# Mutating a nanobody against an AsnC/Lrp ligand-binding domain protein

The target is a transcription regulator AsnC/Lrp ligand binding domain-containing protein, possibly a single domain of it: MVLQRRRRTLIKVYVLVVAEPGSDKKVAQALREMPEVTNVHEVMGPYDVVVEFQVETMQEVPPILTERIRTVDGIESTTSLVTLPD

The starting binder is a nanobody (VHH): QLQLVESGGGLVQPGGSLRLSCEASGFTYRRSATAWYRQAPGKQRELVAMIISPGNAFYADSVKGRFTISRDNAKNTVYLQMNSLRPEDTAIYYCAKHVLISPYFEKTYWGKGTPVTVSS

In silico complex, binder last:
Amino acid sequence: MVLQRRRRTLIKVYVLVVAEPGSDKKVAQALREMPEVTNVHEVMGPYDVVVEFQVETMQEVPPILTERIRTVDGIESTTSLVTLPD
Amino acid sequence: QLQLVESGGGLVQPGGSLRLSCEASGFTYRRSATAWYRQAPGKQRELVAMIISPGNAFYADSVKGRFTISRDNAKNTVYLQMNSLRPEDTAIYYCAKHVLISPYFEKTYWGKGTPVTVSS
């Protein structure tokens, strides 16, 4: 059975990633393979990678951060910013 | 200690423009991102825009194409240019600096906010 999905306002999350030296591309590629991730940006400056992902509820955010994103080899640290579409 | 002071808010008609400023002073952190948030009455604070470095700015979908974030390093100031303002942009706008103090410790510094009212 195929149901037409109602459009929902999704919560967009940005994760600012500091990668270990030399790991930028490996980290970016691993993050692009995650199904919730909508964009991965390799950047210059105080952070190395910016990840965008979308979720339907705020309750989905902590597991994605702790069990998926932060388990990627080569990540030194992360900072999360959330947009709330209310 | 890091302090953030917002300015430039006020009353404006729909379709108008405002430029908000966020001047930072005090201790400087190497790994930081500056962002604008807003909070409307009865709503949670939401991210509007952030700037990480030149050419790396990101926006909430609701403001994309209308708002531009920029940074003047010489003045230690981050701006939010708000064009084509709508009544739903009415909120208190807060400057924030997301700082990575160490690999294991991040902190967010907040300004006190500058109110913006878009109304006929």
């Amino acid at each position: 059975m195929v149901l037409q999905r109602r459009r929902r306002t999704l919560i967009k999350v940005y994760v600012l990633v500091v990668a270990e030296p030399g790991s930028d591309k490996k980290v970016a590629q691993a993050l692009r393979e995650m199904p919730e991730v909508t964009n991965v940006h390799e950047v210059m400056g105080p952070y190395d990678v910016v990840v965008e992902f979308q979720v339907e509820t705020m309750q989905e955010v902590p597991p994605i951060l702790t069990e998926r994103i932060r388990t990627v080899d080569g990540i030194e640290s992360t900072t999360s910013l959330v947009t709330l579409p209310d | 200690q890091l302090q953030l002071v917002e300015s430039g808010g006020g009353l404006v008609q729909p379709g108008g423009s405002l430029r908000l400023s966020c001047e930072a002073s005090g201790f400087t952190y190497r790994r930081s991102a500056t962002a604008w948030y807003r909070q409307a009455p009865g709503k949670q604070r939401e991210l509007v825009a952030m700037i990480i470095s030149p050419g790396n700015a990101f926006y909430a979908d609701s403001v994309k194409g209308r708002f531009t974030i920029s940074r003047d390093n010489a003045k230690n100031t981050v701006y939010l240019q708000m064009n084509s303002l709508r009544p739903e942009d009415t909120a208190i706008y807060y400057c924030a600096k997301h700082v990575l103090i160490s690999p294991y410790f991040e902190k967010t510094y907040w300004g006190k906010g500058t109110p913006v009212t878009v109304s006929s």

The site is a stretch of target strands carrying Tyr14, Leu16, Val18 and Val50, with a more polar section from Glu76 to Ser80. Target loops at Val43 to Tyr47 and around Leu81 adjoin it. Numbering runs sequentially along each chain and follows no antibody scheme.

All structures here are models, and the binding effects estimated from them have not been tested experimentally. Each step mutates the baseline, meaning the best binder so far.

## Step 1

Ser53 goes to Val and Pro103 to His. Ser53 hydrogen-bonds to the backbone of target Met44, while Pro103 only grazes target Glu76 and Ser77.

This pair probably means a large loss in predicted affinity, and the baseline stays. The variant has no reliable bound model. Valine lacks serine's hydroxyl, which may matter, but either mutation could be responsible.

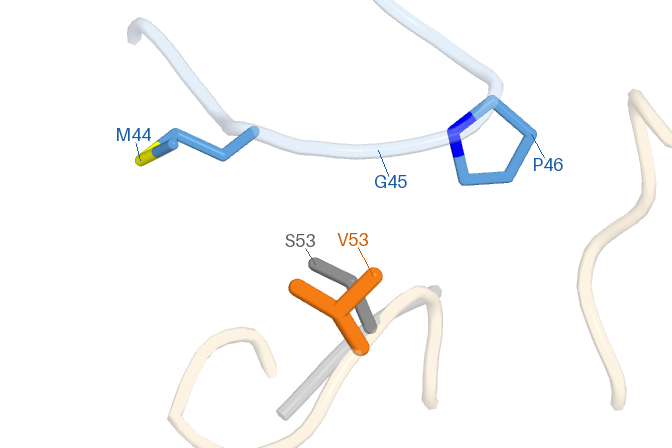
Ser53 to Val, with the old side chain gray, the new one orange, and target Met44, Gly45 and Pro46 blue. Here and below, any dashes link polar atoms that lie close in one sampled model; the discussion ignores those that don't recur across predictions.

## Step 2

The mutations are Arg31 to Lys, Phe58 to Leu and Tyr59 to Thr. Arg31 lies against target Val18 and Pro46 and hydrogen-bonds to the latter's backbone. Phe58 covers target Tyr14, His41 and Val50, and Tyr59 brushes target Lys12 and Tyr14.

Predicted engagement of the target wanes sharply, so the variant is dropped. Its placement is uncertain. All three side chains shrink, which may leave the surface poorly covered.

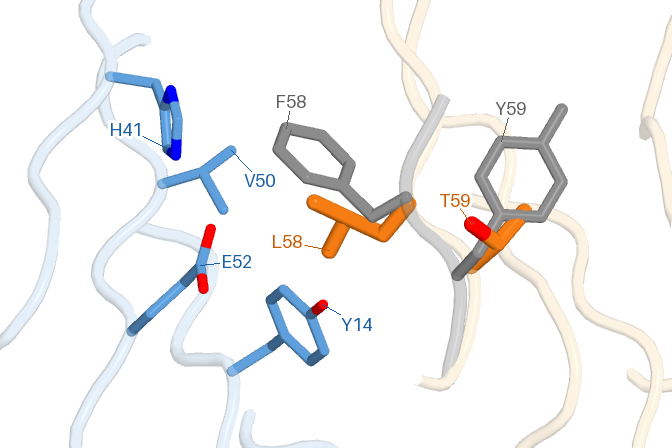
Phe58 to Leu and Tyr59 to Thr, overlaid on the baseline pose near target Tyr14, His41 and Val50.

## Step 3

Arg31 goes to Tyr and Pro103 to Lys. The arginine contacts target Val18 and Pro46, and the proline skims target Glu76 and Ser77.

Modeling suggests that the binder loses much of its affinity, and neither mutation is kept. No dependable complex emerges. A rigid tyrosine ring may be unable to reproduce arginine's hydrogen bond to the target backbone.

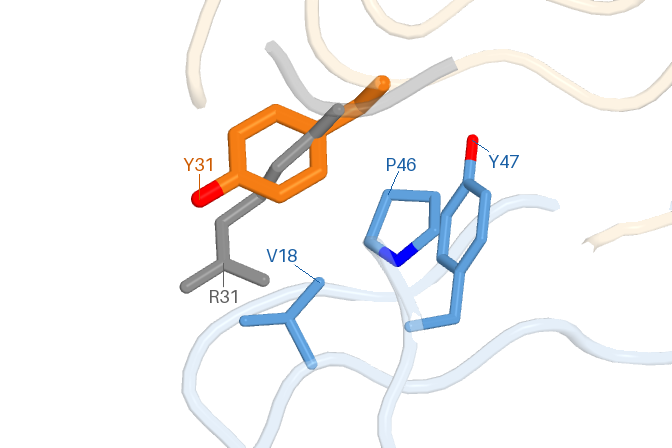
Arg31 to Tyr beside target Val18, Pro46 and Tyr47.

## Step 4

This step combines Asn56 to Tyr, Phe58 to Leu and Leu100 to Asp. Asn56 touches target Val43, Phe58 meets target Tyr14, His41 and Val50, and Leu100 rests on target Ser77.

According to the prediction, the variant binds far worse than the baseline, which stands. Its contacts cannot be assigned. Leu58 recurs from step 2, hinting that the aromatic ring matters, though burying a charged Asp100 could also be costly.

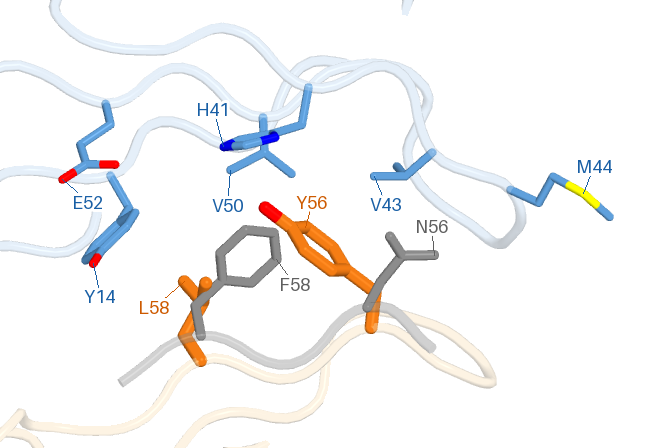
Phe58 to Leu and Asn56 to Tyr near target Tyr14, His41, Val43 and Val50.

## Step 5

Ile52 goes to Tyr and Asn56 to Ile. Ile52 sits among target Leu16, Pro46 and Tyr47, and Asn56 lies against target Val43.

Our calculations indicate that the pair strongly disfavors complex formation, so it is set aside. No trustworthy pose is available, but tyrosine may be too bulky for the space that isoleucine fills.

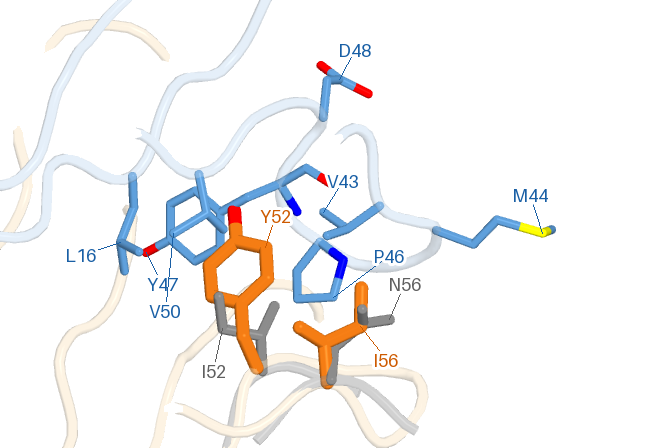
Ile52 to Tyr and Asn56 to Ile, overlaid on the baseline pose near target Leu16, Val43, Pro46 and Tyr47.

## Step 6

Ile52 goes to Val and Leu100 to Pro. The isoleucine meets target Leu16, Pro46 and Tyr47, and the leucine meets target Ser77.

With these mutations, binding drops steeply, per the model, and the baseline holds. The binder cannot be placed with confidence. Valine may leave a gap, or proline may distort CDR3.

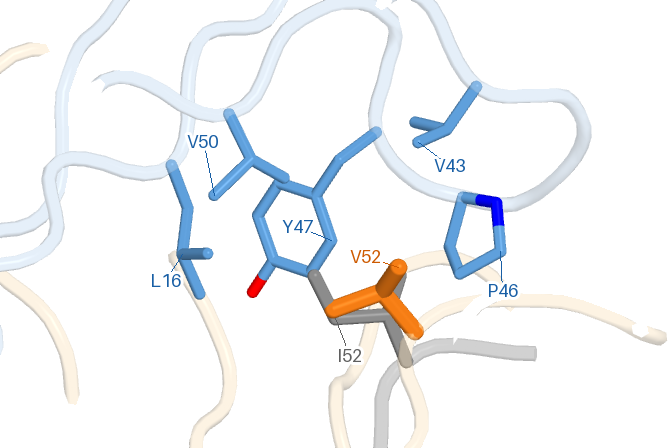
Ile52 to Val among target Leu16, Pro46 and Tyr47.

## Step 7

Tyr59 goes to Phe and Pro103 to Lys. Both make only glancing contact, the first with target Lys12 and Tyr14, the second with target Glu76 and Ser77.

The likely result is a large gain in predicted affinity, and this variant becomes the baseline. Phe59 remains peripheral. Lys103 lies against target Glu76, and its backbone hydrogen-bonds to target Ser77, while binder Glu106 gains a salt bridge to target Arg70. Lysine plausibly helps by supplying a backbone NH, which proline lacks, and positive charge near an acid. Its presence here also casts suspicion on Tyr31 in step 3.

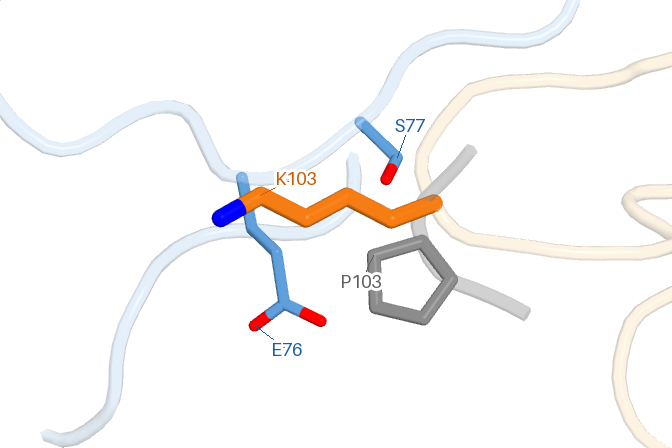
Pro103 to Lys beside target Glu76 and Ser77.

## Step 8

Met50 goes to Phe, Phe59 back to Tyr and Phe105 to Gly. Met50 contacts target Tyr14, Leu16 and Leu81. Phe59 grazes target Lys12 and Tyr14, and Phe105 has no lasting target contact.

Predicted engagement intensifies, and all three mutations carry forward. Phe50 keeps methionine's partners, Tyr59 brushes target Tyr14, and Gly105 stays off the interface. Binder Ile52 trades target Pro46 for Val43. Fuller hydrophobic packing or a more flexible CDR3 could explain the gain, and Phe59 appears dispensable.

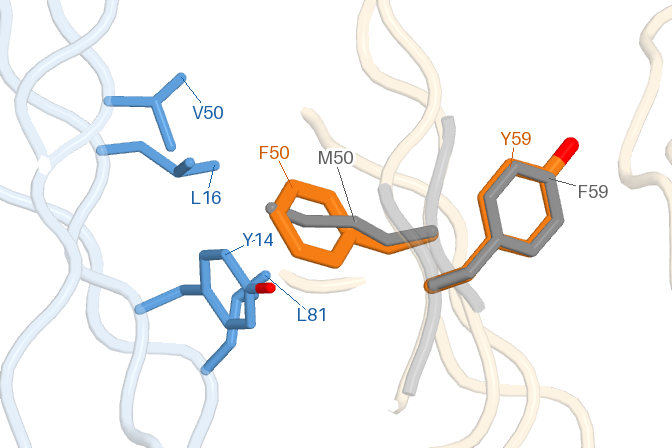
Met50 to Phe and Phe59 to Tyr with target Tyr14, Leu16 and Leu81.

## Step 9

Arg31 goes to Ile and Ser53 to Phe. Arg31 rests on target Val18 and Pro46, bonding to the Pro46 backbone and, through its own backbone, to target Tyr47. Ser53 bonds to the backbone of target Met44.

Modeling suggests a large loss of affinity, so the baseline stays. Ile31 touches target Val18, Pro46 and Tyr47, and Phe53 touches target Met44 and Gly45. However, those hydrogen bonds disappear and binder Ile52 leaves target Leu16. Nonpolar contact on this loop apparently does not compensate.

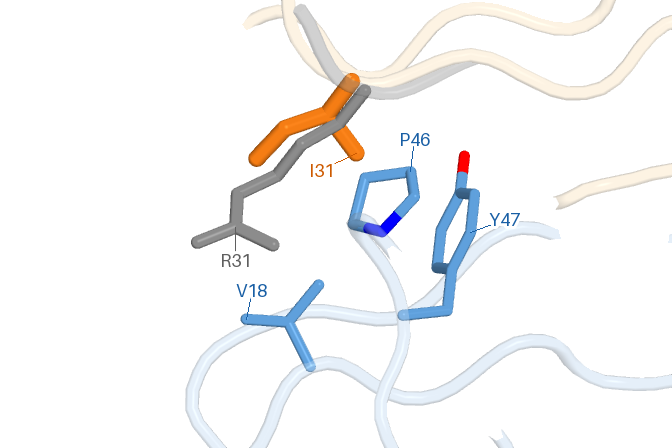
Arg31 to Ile beside target Val18, Pro46 and Tyr47.

## Step 10

The mutations are Ser53 to Asn, Lys103 to Pro and Tyr104 to Phe. Ser53 bonds to target Met44, Lys103 engages target Glu76 and Ser77, and Tyr104 has no consistent target partner.

The prediction has this variant binding worse than the baseline, and it is dropped. Asn53 preserves serine's bond, Pro103 makes a backbone hydrogen bond with target Thr78, and Phe104 reaches target Arg70, Glu76 and Ser77. Losing lysine's interactions may outweigh these additions, consistent with step 7.

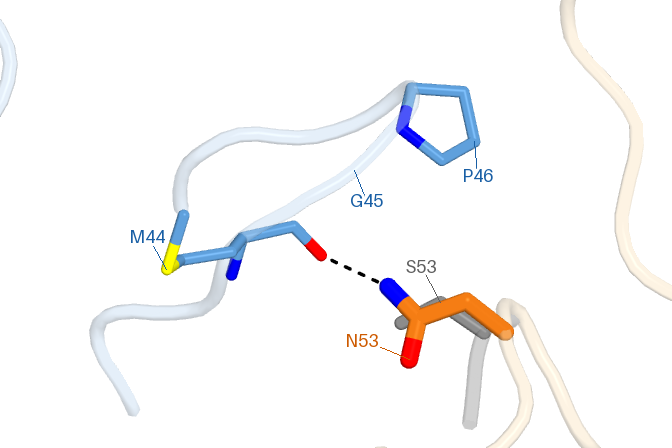
Ser53 to Asn beside target Met44, Gly45 and Pro46.

## Step 11

Asn56 and His98 both go to Tyr. Asn56 touches target Val43 and bonds to the backbone of target Met44, while His98 rests on target Leu81.

Our calculations indicate that complex formation is disfavored, so neither is kept. Tyr56 meets target Val43 and Met44 without the hydrogen bond, and Tyr98 meets target Thr79 and Leu81. Despite some gains elsewhere, binder Arg31 loses target Val18 and its bond to Pro46, and binder Ile52 loses target Leu16. The larger rings may shift how the binder sits.

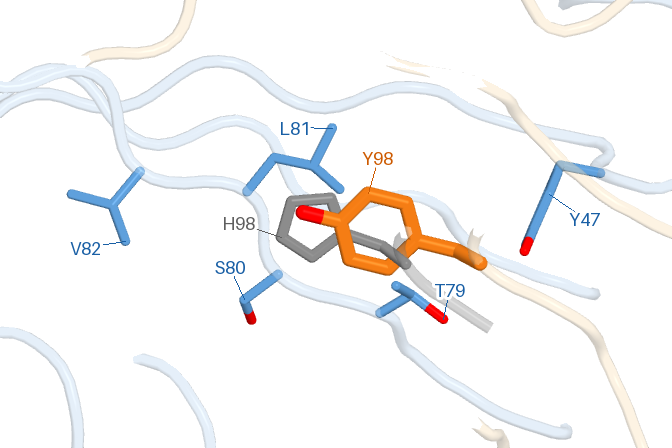
His98 to Tyr near target Tyr47, Thr79 and Leu81.

## Step 12

Arg30 goes to Phe and Ser53 to Trp. Arg30 just reaches target Pro46, and Ser53 bonds to the backbone of target Met44.

With both rings in place, modeled binding drops, and the baseline is unchanged. Phe30 lies on target Pro46, and Trp53 spreads over target Met44, Gly45 and Pro46. As in step 9, an aromatic residue at position 53 may cover polar backbone groups without satisfying them.

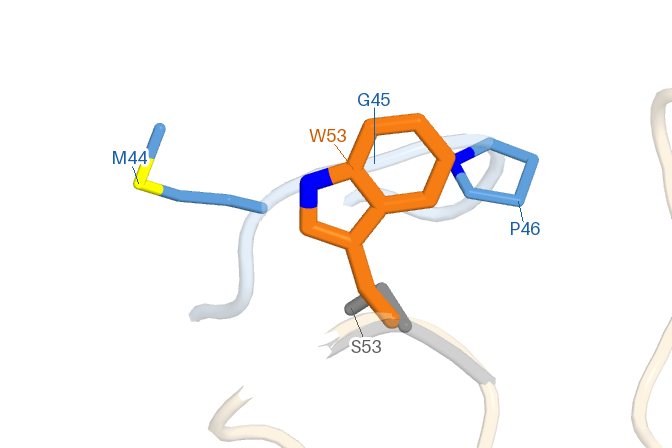
Ser53 to Trp beside target Met44, Gly45 and Pro46.

## Step 13

Phe50 goes to Leu and Pro54 to Gly. Phe50 contacts target Tyr14, Leu16 and Leu81, whereas Pro54 makes no persistent target contact.

This reads as a probable gain in predicted affinity, and both mutations join the baseline. Leu50 keeps target Tyr14 and Leu81, and Gly54 skims target Met44 to Pro46. Binder Arg30 and Ser53 settle onto target Pro46, although Ser53 gives up its hydrogen bond and binder Ile52 loses target Val43 and Tyr47. Glycine may let CDR2 reseat more comfortably, but its effect is not separated from leucine's.

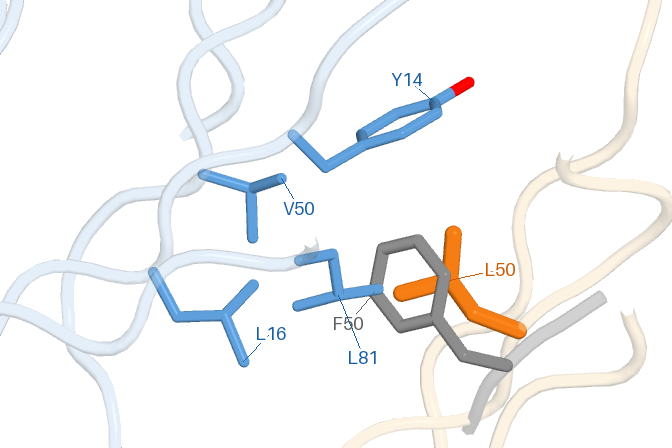
Phe50 to Leu with target Tyr14, Leu16 and Leu81.

## Step 14

Ser53 goes to Met and Glu106 to Leu. Ser53 now sits against target Pro46 and Tyr47. Glu106 forms a salt bridge with target Arg70, touches target Thr79 and bonds to the backbone of target Ser80.

Computed engagement falls off sharply, and the variant is discarded. No convincing bound arrangement is found. Leucine can make neither of glutamate's polar interactions, a plausible cause, though Met53 may also crowd the target loop.

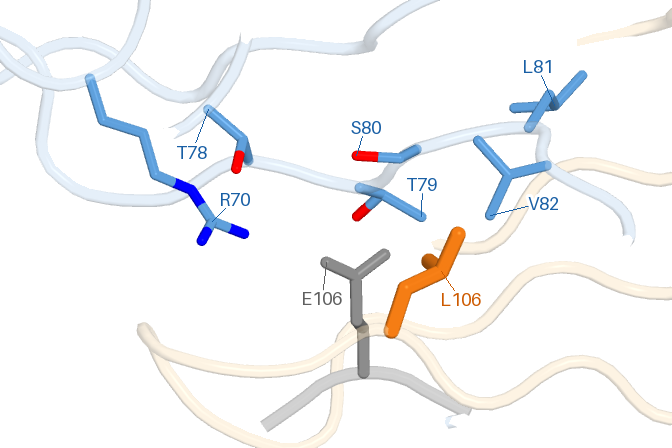
Glu106 to Leu, overlaid on the baseline pose near target Arg70, Thr79 and Ser80.

## Step 15

Asn56 goes to Thr and Lys103 to Glu. Asn56 touches target Val43, and the Lys103 backbone bonds to target Ser77.

Modeling suggests that the binder loses a great deal of affinity, so the baseline remains. Thr56 still meets target Val43, but Glu103 has no stable contact. Repulsion from target Glu76 is a reasonable inference, since glutamate retains a backbone NH but reverses the charge.

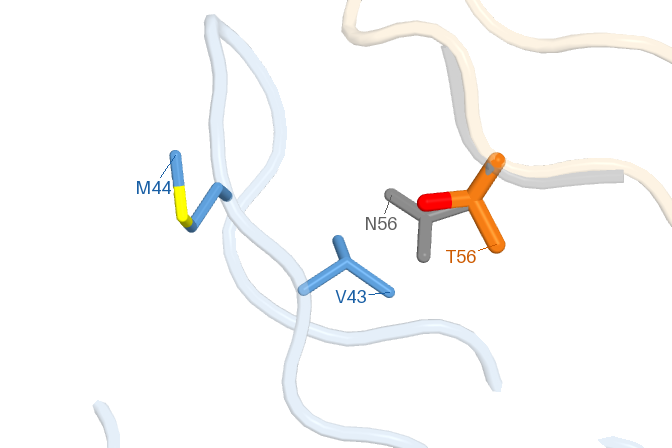
Asn56 to Thr beside target Val43 and Met44.

## Step 16

This step combines His98 to Val, Glu106 to Asn and Lys107 to His. His98 contacts target Leu81, Glu106 engages target Arg70, Thr79 and Ser80, and Lys107 has no regular target partner.

According to the prediction, binding is far worse than the baseline's, and nothing carries forward. The pose is unresolved. Neutral asparagine cannot form the salt bridge, echoing step 14, although the other mutations may contribute.

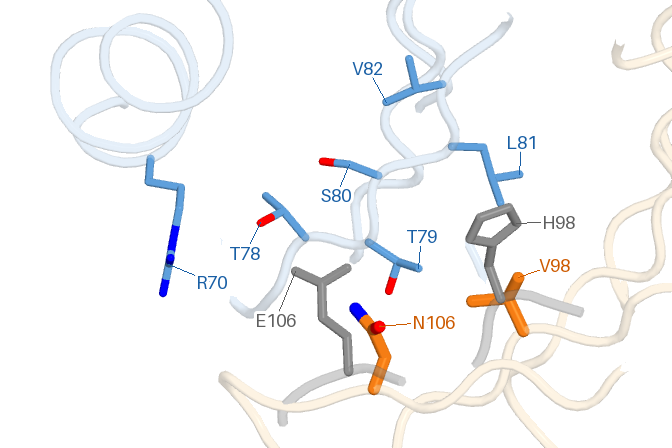
Glu106 to Asn and His98 to Val near target Arg70, Thr79, Ser80 and Leu81.

## Step 17

Leu50 goes to His and Phe58 to Pro. Both touch target Tyr14, with the leucine also reaching target Leu81 and the phenylalanine target His41 and Val50.

Our calculations show complex formation to be heavily disfavored, and the baseline stands. The modeled contacts are too uncertain to read. A polar histidine and the loss of the phenyl ring probably undermine the hydrophobic patch.

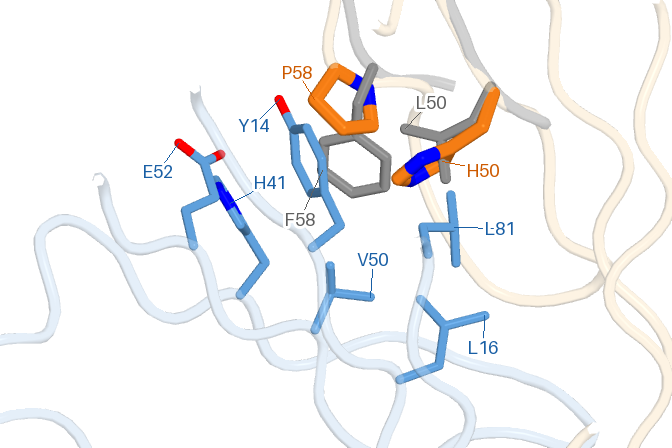
Phe58 to Pro and Leu50 to His, overlaid on the baseline pose near target Tyr14, His41, Val50 and Leu81.

## Step 18

Leu50 goes back to Phe and Ser53 goes to Asn. Leu50 contacts target Tyr14 and Leu81, and Ser53 contacts target Pro46 and Tyr47.

With this pair, binding declines, per the model, so it is not kept. Phe50 regains target Leu16, but Asn53 holds only target Pro46, which binder Arg30 no longer contacts. A looser fit on that loop may be the cost. Asn53 also appears in step 10, but never alone.

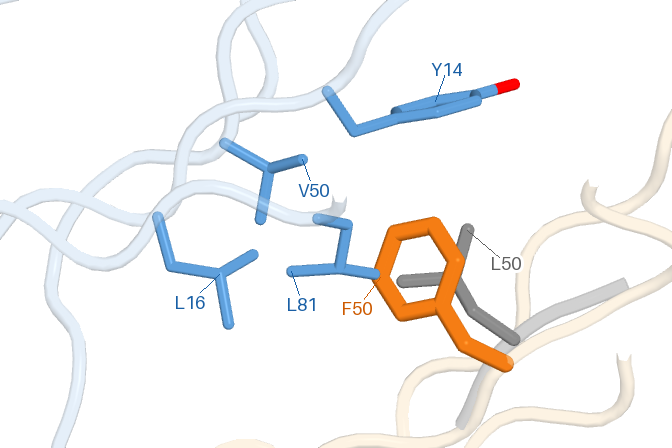
Leu50 to Phe with target Tyr14, Leu16 and Leu81.

## Step 19

Arg30 goes to Gln and Ile52 to Leu. They rest on target Pro46 and Leu16, respectively.

The reading here is probably a large loss in predicted affinity, and the baseline is retained. No reliable complex is available to explain it. Together with steps 5 and 6, the result suggests that isoleucine's particular shape matters.

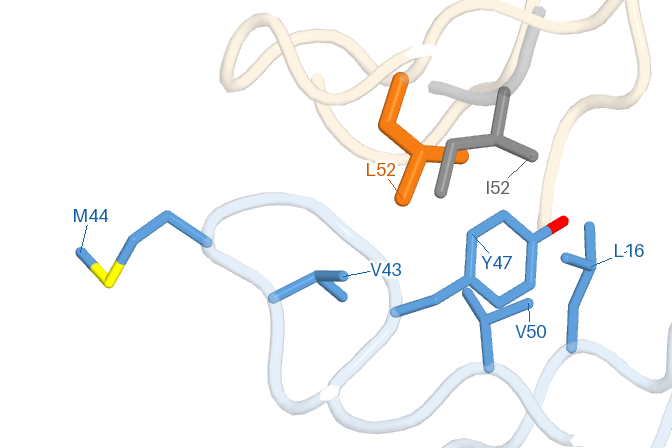
Ile52 to Leu near target Leu16, Val43 and Tyr47.

## The best design

The step 13 variant ranks highest, with a confidently modeled interface and far better predicted binding than the start. It carries Met50 to Leu, Pro54 to Gly, Pro103 to Lys and Phe105 to Gly.

Its sequence is: QLQLVESGGGLVQPGGSLRLSCEASGFTYRRSATAWYRQAPGKQRELVALIISGGNAFYADSVKGRFTISRDNAKNTVYLQMNSLRPEDTAIYYCAKHVLISKYGEKTYWGKGTPVTVSS

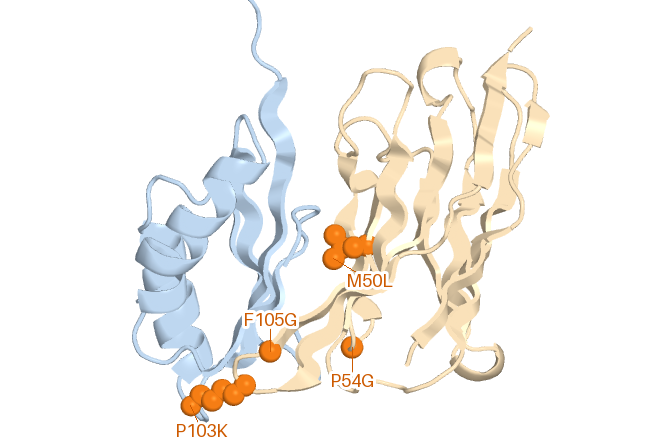
The whole final complex, with the target pale blue, the binder pale orange and side chains that differ from the start as orange spheres.

## What this target wants from a binder

Every step changes several residues, so preferences at single positions are inferences. The predictions favor a hydrophobic center, with binder Leu50 on target Tyr14 and Leu81, binder Ile52 on target Leu16, and the ring of binder Phe58 over target Tyr14, His41 and Val50. Position 50 also accommodates Phe. Binder Asn56 and His98 add contacts with target Val43 and Leu81, while framework Tyr37 and Trp110 meet target Thr83.

At the target's Pro46 loop, they favor binder Arg31, which combines packing with hydrogen bonding, and a small Ser53 followed by a flexible Gly54. On the polar side they favor complementary charges, with binder Lys103 near target Glu76, its backbone bonding to target Ser77, and binder Glu106 paired with target Arg70.

In the binder, the predictions argue against bulky residues at 53, proline or an acid at 103, a neutral residue at 106, and replacing Arg31, Ile52 or Phe58. They also discourage adding aromatic contact at the expense of existing hydrogen bonds and hydrophobic packing.